# Reading a nanobody interface, mutation by mutation

The starting design was a nanobody modelled with two of its loops, CDR2 and CDR3, against a HicB-like antitoxin domain-containing protein from Negativicutes. Every structure and binding outcome described here was computed, not measured.

Target sequence: MSKYAFPAIFRWDEEEQVYDVTFPDIENCFTAGENQPEALENAADALALILCDMEDEHAVIPLPAPLDTLSAGEKGFVSLVAADTDAYREIIERENNPIKYARKQAGLNIKMLAELLGAPYRTVQEWNAGRRLPPPWVQRLIVEKIEANA

Starting nanobody: EVQLVESGGGLVQPGGSLRLSCAASGRTSSIKAMAWYRQAPGKGRELVAGIFSRNRTIYADSVKGRFTISRDNAKNTLYLQMNSLRPEDTAVYYCAATQNYFGRDGHRRPNLFDYWGQGTLVTVSS

Predicted starting complex, target first:
């Protein structure tokens, strides 16, 4: 459905001083991290990203390999990595259009947001569609106004 | 097979601006990430900026706030707008593309980029 768990292999690279992360079941998905917490966080992000694309393309999603069949070498480790594609789509939506995300979280429709801000309806409609977005500092102020009113 | 061709390099004075372009051709639908790298004389190749899946962008700290990466999917073209140029920005700039999915810091792995352009020289000098 939208929740998955896949094993990932975290191999230590002595030259670069990072963990290199690969997924045995998911070809062409890579990340890295300077330490275990960062590598695990980045692995979850990379996994959710490619799974979203596979869902969108209606690709066959493989079955995860058993964890105990995998090895990461002397300084590495193997771990299950969880992903929720529905939650990840929400994260990406927030990053791409913070105004629209904040509006939806506050339960405001476009008309209500326009009234809250004292802004033209068409202007807010364009922002909601991701067009003619204001500068990032203005977007932050708008989001703060929305959140204060929730 | 993907081909990448850079253009827009040249000589510019400190504080000036340049816009680099990278035209992609071939099997461009398989591209999952594109980036600009640069290589100054006697140094290794370093990431300048990248666009990853779902339009997530990353910038090197040294260019943050001065450079803007963008991509025109209809034209299969990657751009780098470089403002407030400094002498230390002098380098050969390379366009790179890959079919690999990278997480947040996958940019530390330039050897995972499948395709590279020939490079375009940017010189920042008075």
């Amino acid at each position: 459905m939208s929740k998955y768990a896949f094993p990932a292999i975290f191999r230590w690279d002595e030259e670069e001083q990072v963990y290199d992360v690969t997924f045995p079941d998911i070809e062409n998905c890579f990340t890295a991290g300077e330490n275990q917490p960062e590598a695990l966080e980045n692995a979850a992000d990379a996994l959710a990203l490619i799974l979203c694309d596979m869902e969108d393309e209606h690709a066959v999603i493989p079955l995860p390999a058993p964890l105990d069949t995998l090895s990461a070498g002397e300084k590495g480790f193997v771990s299950l990595v969880a992903a929720d594609t529905d939650a990840y789509r929400e994260i990406i939506e927030r990053e791409n259009n913070p105004i629209k995300y904040a509006r939806k979280q506050a339960g405001l429709n476009i008309k209500m947001l326009a009234e809250l801000l004292g802004a033209p309806y068409r202007t807010v409609q364009e922002w909601n569609a991701g067009r003619r977005l204001p500068p990032p500092w203005v977007q932050r102020l708008i989001v703060e106004k929305i959140e204060a009113n929730a | 097979e993907v081909q990448l061709v850079e253009s827009g390099g040249g000589l510019v004075q400190p504080g000036g601006s340049l816009r680099l372009s990278c035209a992609a051709s071939g099997r461009t639908s398989s591209i999952k990430a594109m980036a600009w790298y640069r290589q100054a004389p006697g140094k290794g190749r370093e990431l300048v900026a990248g666009i990853f899946s779902r339009n997530r962008t990353i910038y090197a700290d040294s260019v943050k706030g001065r450079f803007t990466i963008s991509r025109d999917n209809a034209k299969n073209t990657l751009y780098l707008q470089m403002n407030s140029l400094r002498p230390e920005d002098t380098a050969v700039y390379y366009c790179a593309a890959t079919q690999n999915y990278f997480g947040r810091d996958g940019h530390r792995r330039p050897n995972l980029f499948d395709y590279w352009g020939q490079g375009t020289l940017v010189t920042v000098s008075s």

Residues were numbered sequentially along each chain, not by an antibody scheme. The binder's CDR3 lay along a target loop, making backbone hydrogen bonds with Asn28 and Phe30, and set its Tyr101 against a neighboring helix. In CDR2, binder Arg54 formed salt bridges with target Asp53 and Asp56, and binder Arg56 formed one with target Asp45. The site thus mixed hydrophobic patches with many acidic side chains.

Each variant was built on the best design so far, the incumbent, and compared with it. All mutations were in the binder.

## Tyr101Trp

The first variant put tryptophan in place of Tyr101. The tyrosine rested against target Leu49, Ile50 and Asp53 and hydrogen-bonded to Asp53, while its backbone paired with target Asn28 and Phe30.

Computed binding went down, and the starting design stayed. No reliable bound arrangement emerged, so any explanation was an inference: the larger indole may have fitted poorly, and it lacked tyrosine's hydroxyl.

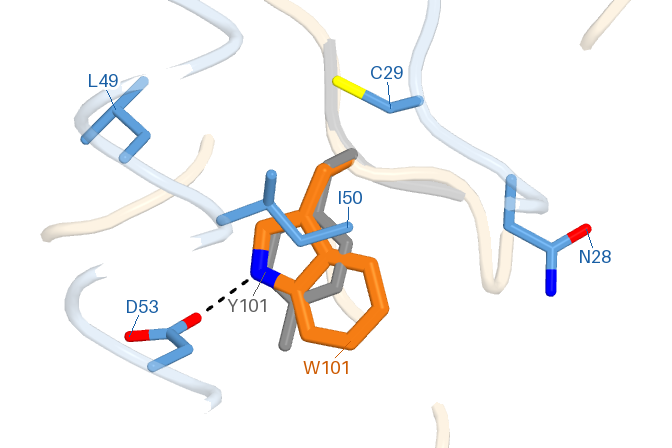
Tyr101Trp, with the old side chain in gray, the new one in orange, and target Asn28, Cys29, Leu49, Ile50 and Asp53 in blue. Dashes in these pictures mark polar contacts in a single prediction; a bond that most other predictions lack is treated as absent in the text.

## Gln99Leu

Leucine next replaced Gln99, a CDR3 residue that only grazed target Asn28.

This variant came out behind in the prediction and was dropped. Its placement on the target was uncertain, and so faint an original contact did not explain the loss. Glutamine may have helped to shape the loop.

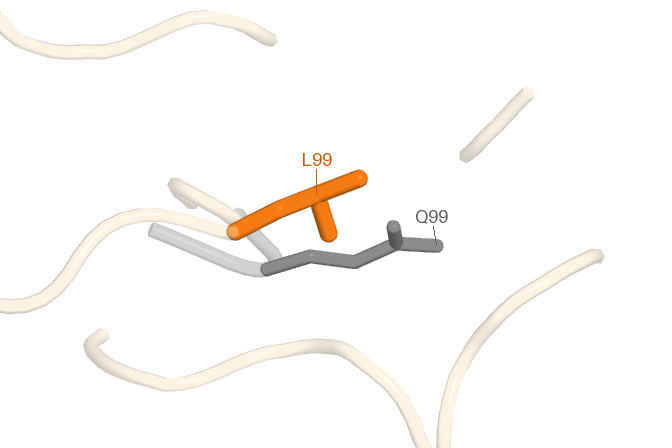
Gln99Leu, with no target residue near enough to be drawn.

## Phe102Leu

Binder Phe102 leaned on the ring of target Phe30. The mutation exchanged it for leucine, which is also hydrophobic but smaller and not aromatic.

Computed binding went up, and this variant became the incumbent. Leu102 still lay against target Phe30, although binder Leu112 no longer did. In CDR2, Phe52 gained contact with target Leu49, and Arg56 with target Ile92. A second aromatic ring was apparently unnecessary here, and the smaller side chain may have let both loops settle more comfortably.

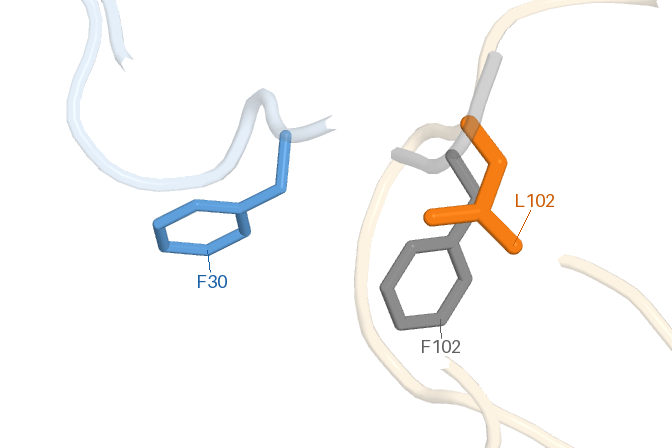
Phe102Leu beside target Phe30.

## Arg56Tyr

In CDR2, tyrosine replaced Arg56, which had a salt bridge to target Asp45, a hydrogen bond to target Tyr88 and contact with target Ile92.

The mutation was expected to hurt and was not kept. Tyr56 touched target Leu49 and Ile92 but made neither polar interaction. Binder Arg104 picked up a salt bridge to target Asp45 and contact with Ile92, apparently too little to make up for the missing arginine.

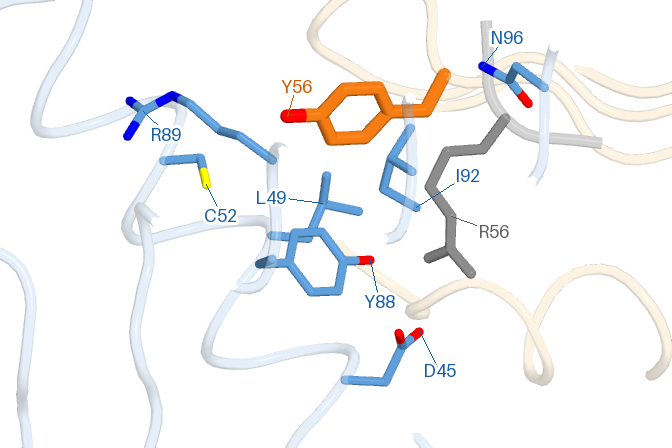
Arg56Tyr among target Asp45, Leu49, Tyr88 and Ile92.

## Tyr101Lys

Lysine was tried in place of Tyr101, which in the incumbent nestled among target Asn28, Leu49, Ile50 and Asp53 and retained its hydrogen bonds.

Computed binding fell sharply, leaving the incumbent in place, and the modelled complex was too uncertain to read. Lysine could in principle have paired with target Asp53, but a flexible, charged chain was probably a poor substitute for a ring on the hydrophobic part of that helix.

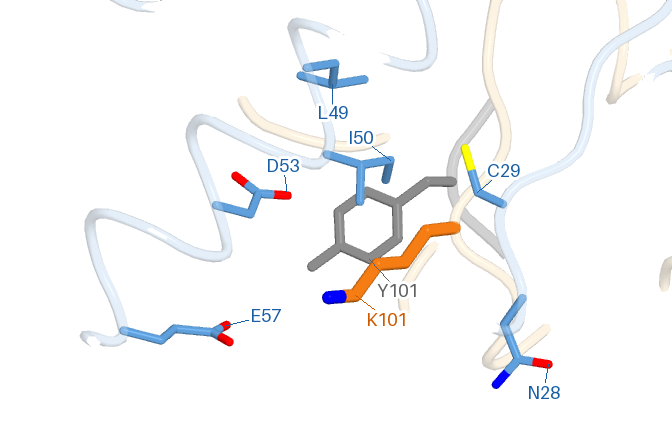
Tyr101Lys with target Asn28, Leu49, Ile50, Asp53 and Glu57.

## Asn100Arg

Binder Asn100, which sat against target Phe30, was changed to the longer, positively charged arginine.

The variant was inferior by the score and was set aside. Arg100 kept the Phe30 contact, binder Gln99 gained a backbone hydrogen bond to target Asn28, and binder Arg109 met target Glu16 and Ala32. These contacts did not account for the decline, a reminder that extra contacts need not improve a prediction.

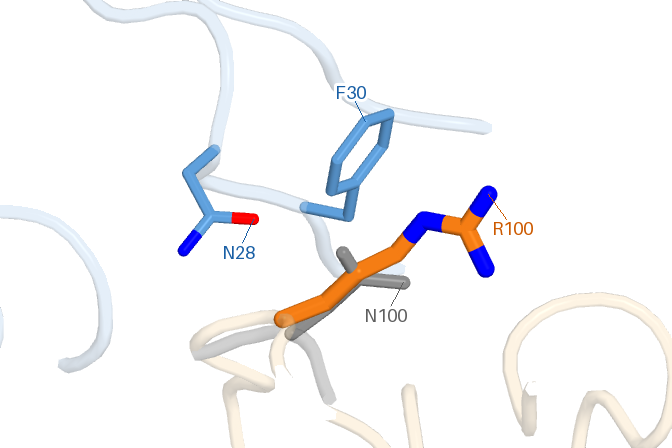
Asn100Arg next to target Asn28 and Phe30.

## Arg56Tyr and Leu102Ile

This variant combined tyrosine at position 56 with isoleucine at 102. Binder Arg56 had engaged target Asp45, Tyr88 and Ile92, and binder Leu102 had rested on target Phe30.

The pair came out about level in the prediction, so the incumbent stood. Tyr56 kept only the Ile92 contact, and Ile102 traded Phe30 for a backbone hydrogen bond to target Thr31. Binder Arg104 bridged to target Asp45, while binder Tyr101 and Asp105 gained contact with target Cys29 and Asn42, respectively. Since Arg56Tyr alone had fallen behind, isoleucine may have offset its cost, though that mutation was never tried by itself.

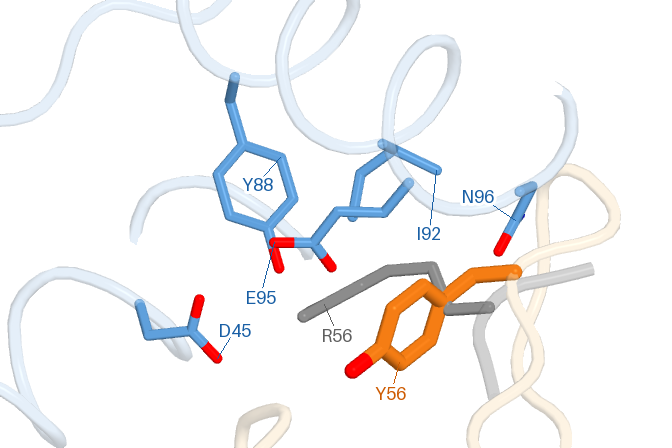
Arg56Tyr in the double variant, with target Asp45, Tyr88, Ile92, Glu95 and Asn96.

## Arg56Tyr and Tyr101Arg

Here an arginine and a tyrosine traded places. Binder Arg56, the partner of target Asp45, became tyrosine, and binder Tyr101, seated on target Leu49 and Ile50, became arginine.

The variant finished far behind in the prediction and was discarded, with no trustworthy placement on the target. The blame could not be divided, although the result echoed the poor showing of positively charged lysine at 101.

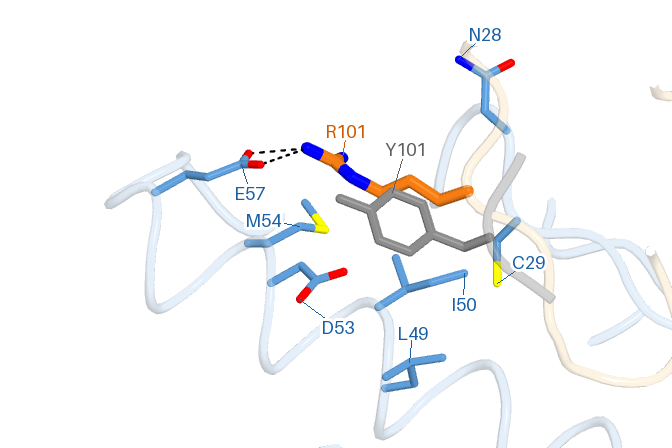
Tyr101Arg with target Asn28, Leu49, Ile50, Asp53, Met54 and Glu57.

## Leu102Lys

Lysine then replaced Leu102, whose contact was the aromatic face of target Phe30.

This was expected to hurt badly, and leucine stayed. The prediction offered no dependable structure, but a plausible reason was the cost of drawing a charged amine out of water and placing it beside a nonpolar surface.

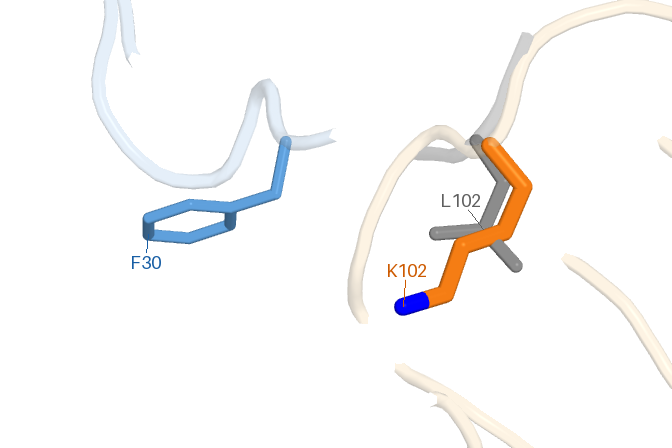
Leu102Lys beside target Phe30.

## Arg109Tyr

Farther along CDR3, Arg109 was changed to tyrosine. It had formed a salt bridge with target Asp20 in the starting design, but in the incumbent it merely brushed target Glu16, Val18 and Ala32.

Computed binding went up by a large margin, making this the new incumbent. Tyr109 lay across target Val18, Ala32, Gly33 and Glu34 and hydrogen-bonded to the backbone of Glu34. Binder Asn100 also gained contact with target Asn28, and binder Leu102 a backbone hydrogen bond to target Thr31. Small residues such as alanine and glycine leave a strand's surface flat and accessible, which probably suited a ring better than a mobile arginine.

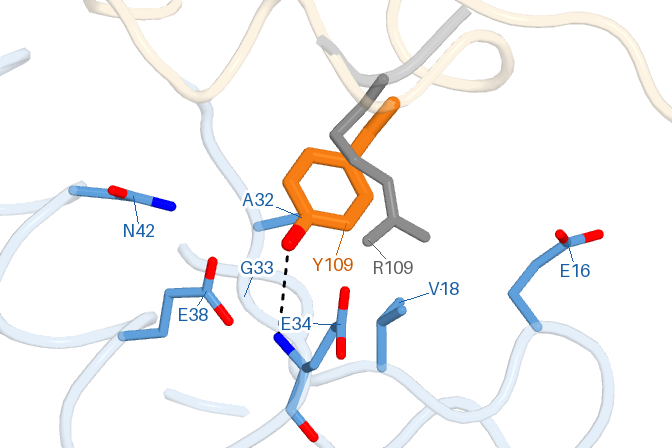
Arg109Tyr with target Glu16, Val18, Ala32, Gly33 and Glu34.

## Arg56Tyr alongside Tyr109

Arg56Tyr was now applied to the new incumbent, where the arginine bridged to both Asp45 and Glu95 of the target, hydrogen-bonded to its Tyr88, and lay against Tyr88 and Ile92.

By the score, the variant was far inferior, and arginine was retained. Tyr56 held only target Ile92, and binder Ser53 lost target Leu49. Binder Arg104 again paired with target Asp45, and binder Leu112 returned to target Phe30. The penalty may have been steeper this time because the arginine had more interactions to lose.

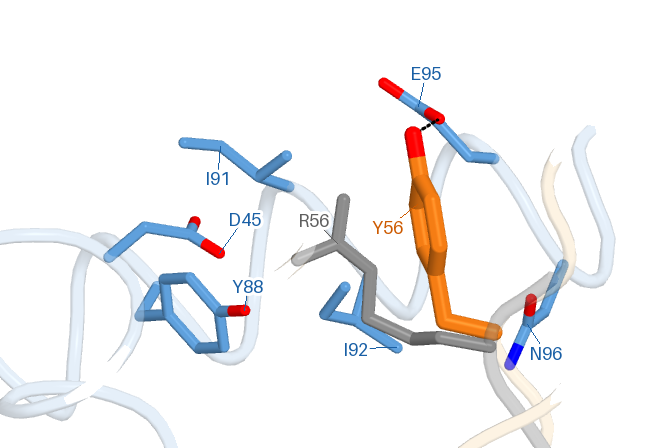
Arg56Tyr near target Asp45, Tyr88, Ile91, Ile92 and Glu95.

## Tyr101Leu

Leucine took the place of Tyr101, which still linked the target's loop at Asn28 and Phe30 with its helix at Leu49, Ile50 and Asp53.

Computed binding dropped steeply, and the mutation was rejected. Leu101 reached target Leu49 and Ile50 but lost the Asp53 hydrogen bond and the backbone pairing. Binder Arg54 and Arg56 also lost packing against target Leu49 and Tyr88, respectively. Hydrophobicity alone seemed insufficient at a position where tyrosine offered both a flat ring and a polar tip.

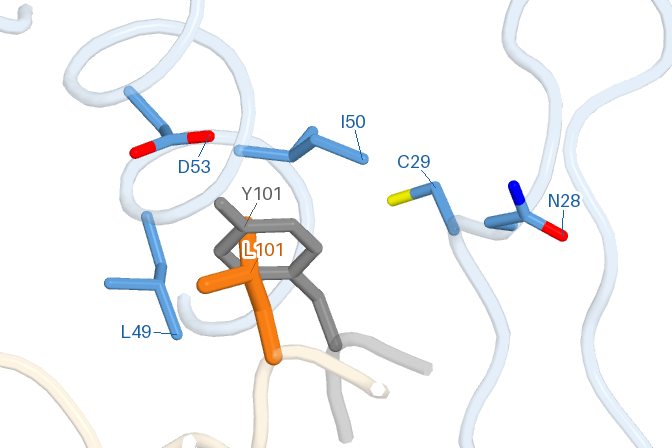
Tyr101Leu among target Asn28, Cys29, Leu49, Ile50 and Asp53.

## Asp105Ser

Binder Asp105, by now only skimming target Asn42, was replaced with the small, neutral serine.

The variant came out behind in the prediction, so aspartate remained. Ser105 made glancing contact with target Glu38 and Asn42, and binder Tyr109 gained contact with that glutamate. Removing a negative charge near an acidic surface might have seemed attractive, and the contacts left the loss unexplained.

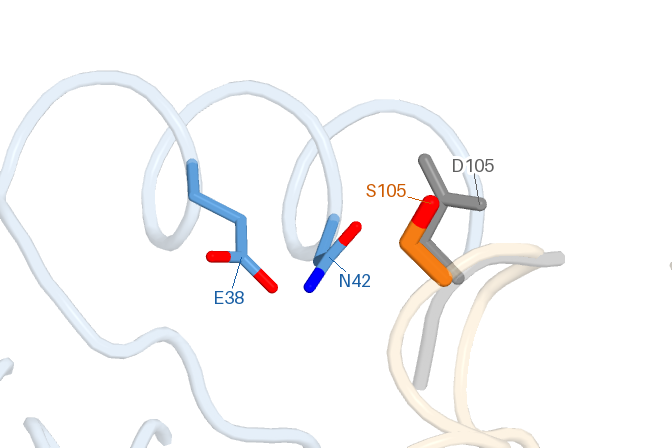
Asp105Ser near target Glu38 and Asn42.

## Asn55Gly and Leu102Val

Glycine replaced Asn55, at the fringe of target Asn96, while valine replaced Leu102, which touched target Phe30 and made a backbone hydrogen bond to Thr31.

Computed binding was essentially unchanged, and the pair was not adopted. Gly55 stayed peripheral. Val102 kept the hydrogen bond but lost Phe30, and binder Tyr101 gained target Cys29. A shorter aliphatic side chain thus seemed tolerable at 102, at least in this combination.

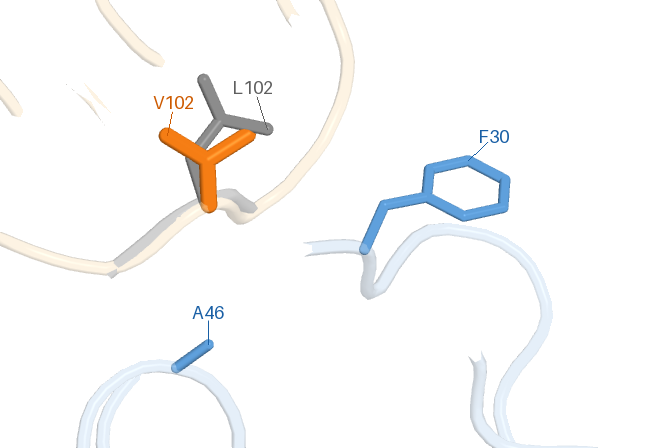
Leu102Val with target Phe30 and Ala46.

## Phe52Ala and Asn55Gly

Two CDR2 side chains were trimmed together. Phe52, which pressed on target Leu49, became alanine, and Asn55, scarcely in reach of target Asn96, became glycine.

This variant came out ahead in the prediction and took over as incumbent. Both new residues made only marginal contact. Binder Arg56 gained packing against target Glu95 and lost it against Tyr88, while binder Ser53 left target Leu49. Less bulk and a more flexible backbone may have let the loop reseat, but neither mutation was tested alone, so the credit belonged to the pair.

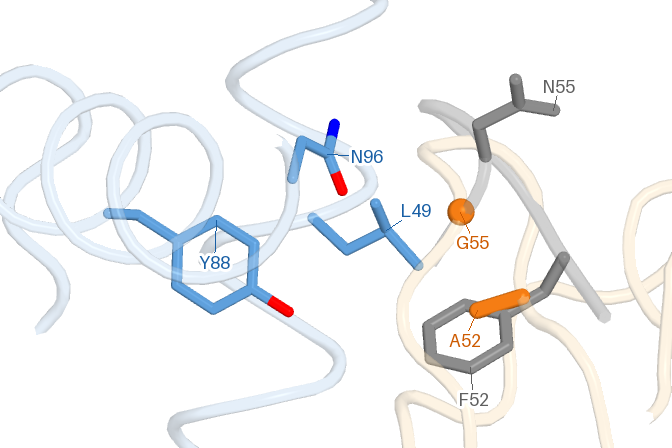
Phe52Ala and Asn55Gly with target Leu49, Tyr88 and Asn96.

## Asn100Thr and Asp105Gly

In CDR3, threonine replaced Asn100, which lay against target Asn28 and Phe30, and glycine replaced Asp105, which lightly touched target Asn42 and Asp45.

The score was about even, and the incumbent held. Thr100 contacted target Cys29 and Phe30, while Gly105 hardly reached the target. Binder Gln99 gained a backbone hydrogen bond to target Asn28, binder Tyr101 met target Cys29, and binder Arg56 exchanged its hydrogen bond to target Tyr88 for packing. The mutations could each have been neutral, or their effects could have cancelled.

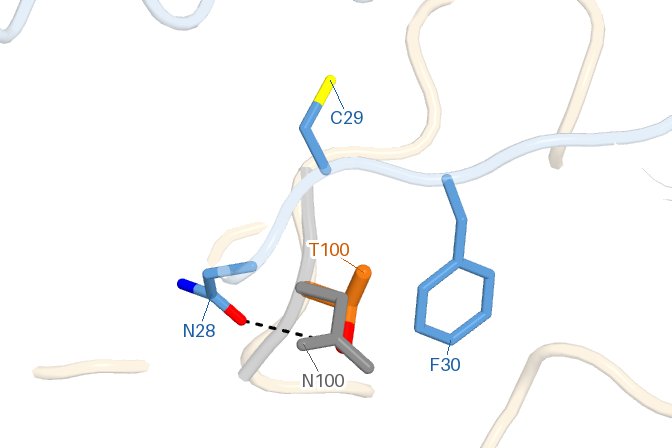
Asn100Thr beside target Asn28, Cys29 and Phe30.

## Phe52Ala, Asn55Gly, Phe102Leu and Arg109Tyr together

The best design overall carried these four mutations. It was far superior to the start by the score, and its interface was modelled with confidence.

Final nanobody: EVQLVESGGGLVQPGGSLRLSCAASGRTSSIKAMAWYRQAPGKGRELVAGIASRGRTIYADSVKGRFTISRDNAKNTLYLQMNSLRPEDTAVYYCAATQNYLGRDGHRYPNLFDYWGQGTLVTVSS

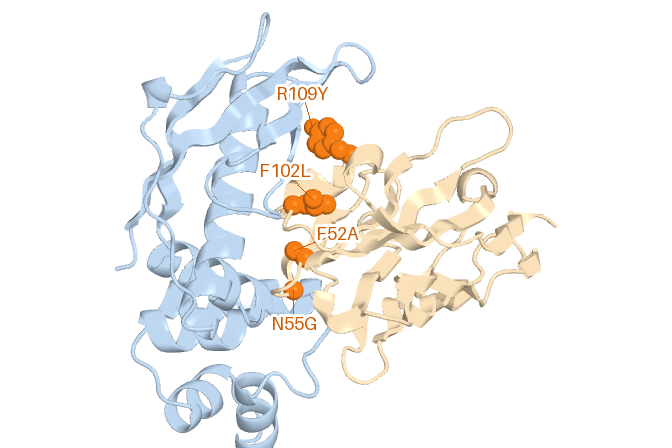
The whole final complex, with the target in pale blue, the binder in pale orange and the side chains that differ from the start as orange spheres.

For this target, the predictions favored a tyrosine at each of two CDR3 positions. Binder Tyr101 covered target Leu49 and Ile50, hydrogen-bonded to Asp53 and paired its backbone with the target loop. Binder Tyr109 covered the strand surface at target Val18, Ala32 and Gly33. Between them, position 102 did best with an aliphatic residue: leucine outranked phenylalanine, and isoleucine and valine were tolerated in double variants.

In CDR2, the favored design met the acidic helices with arginines. Binder Arg56 bridged target Asp45 and Glu95, and binder Arg54, which was never varied, bridged target Asp53 and Asp56. Small residues at binder positions 52 and 55 were favored as a pair.

The predictions argued against tryptophan, leucine or a positive charge at binder position 101, lysine at 102 and tyrosine at 56, and also, for less evident reasons, against Gln99Leu, Asn100Arg and Asp105Ser. They favored positive charge where it could reach the carboxylates of the target's helices, and well-fitted, uncharged side chains over its hydrophobic patches.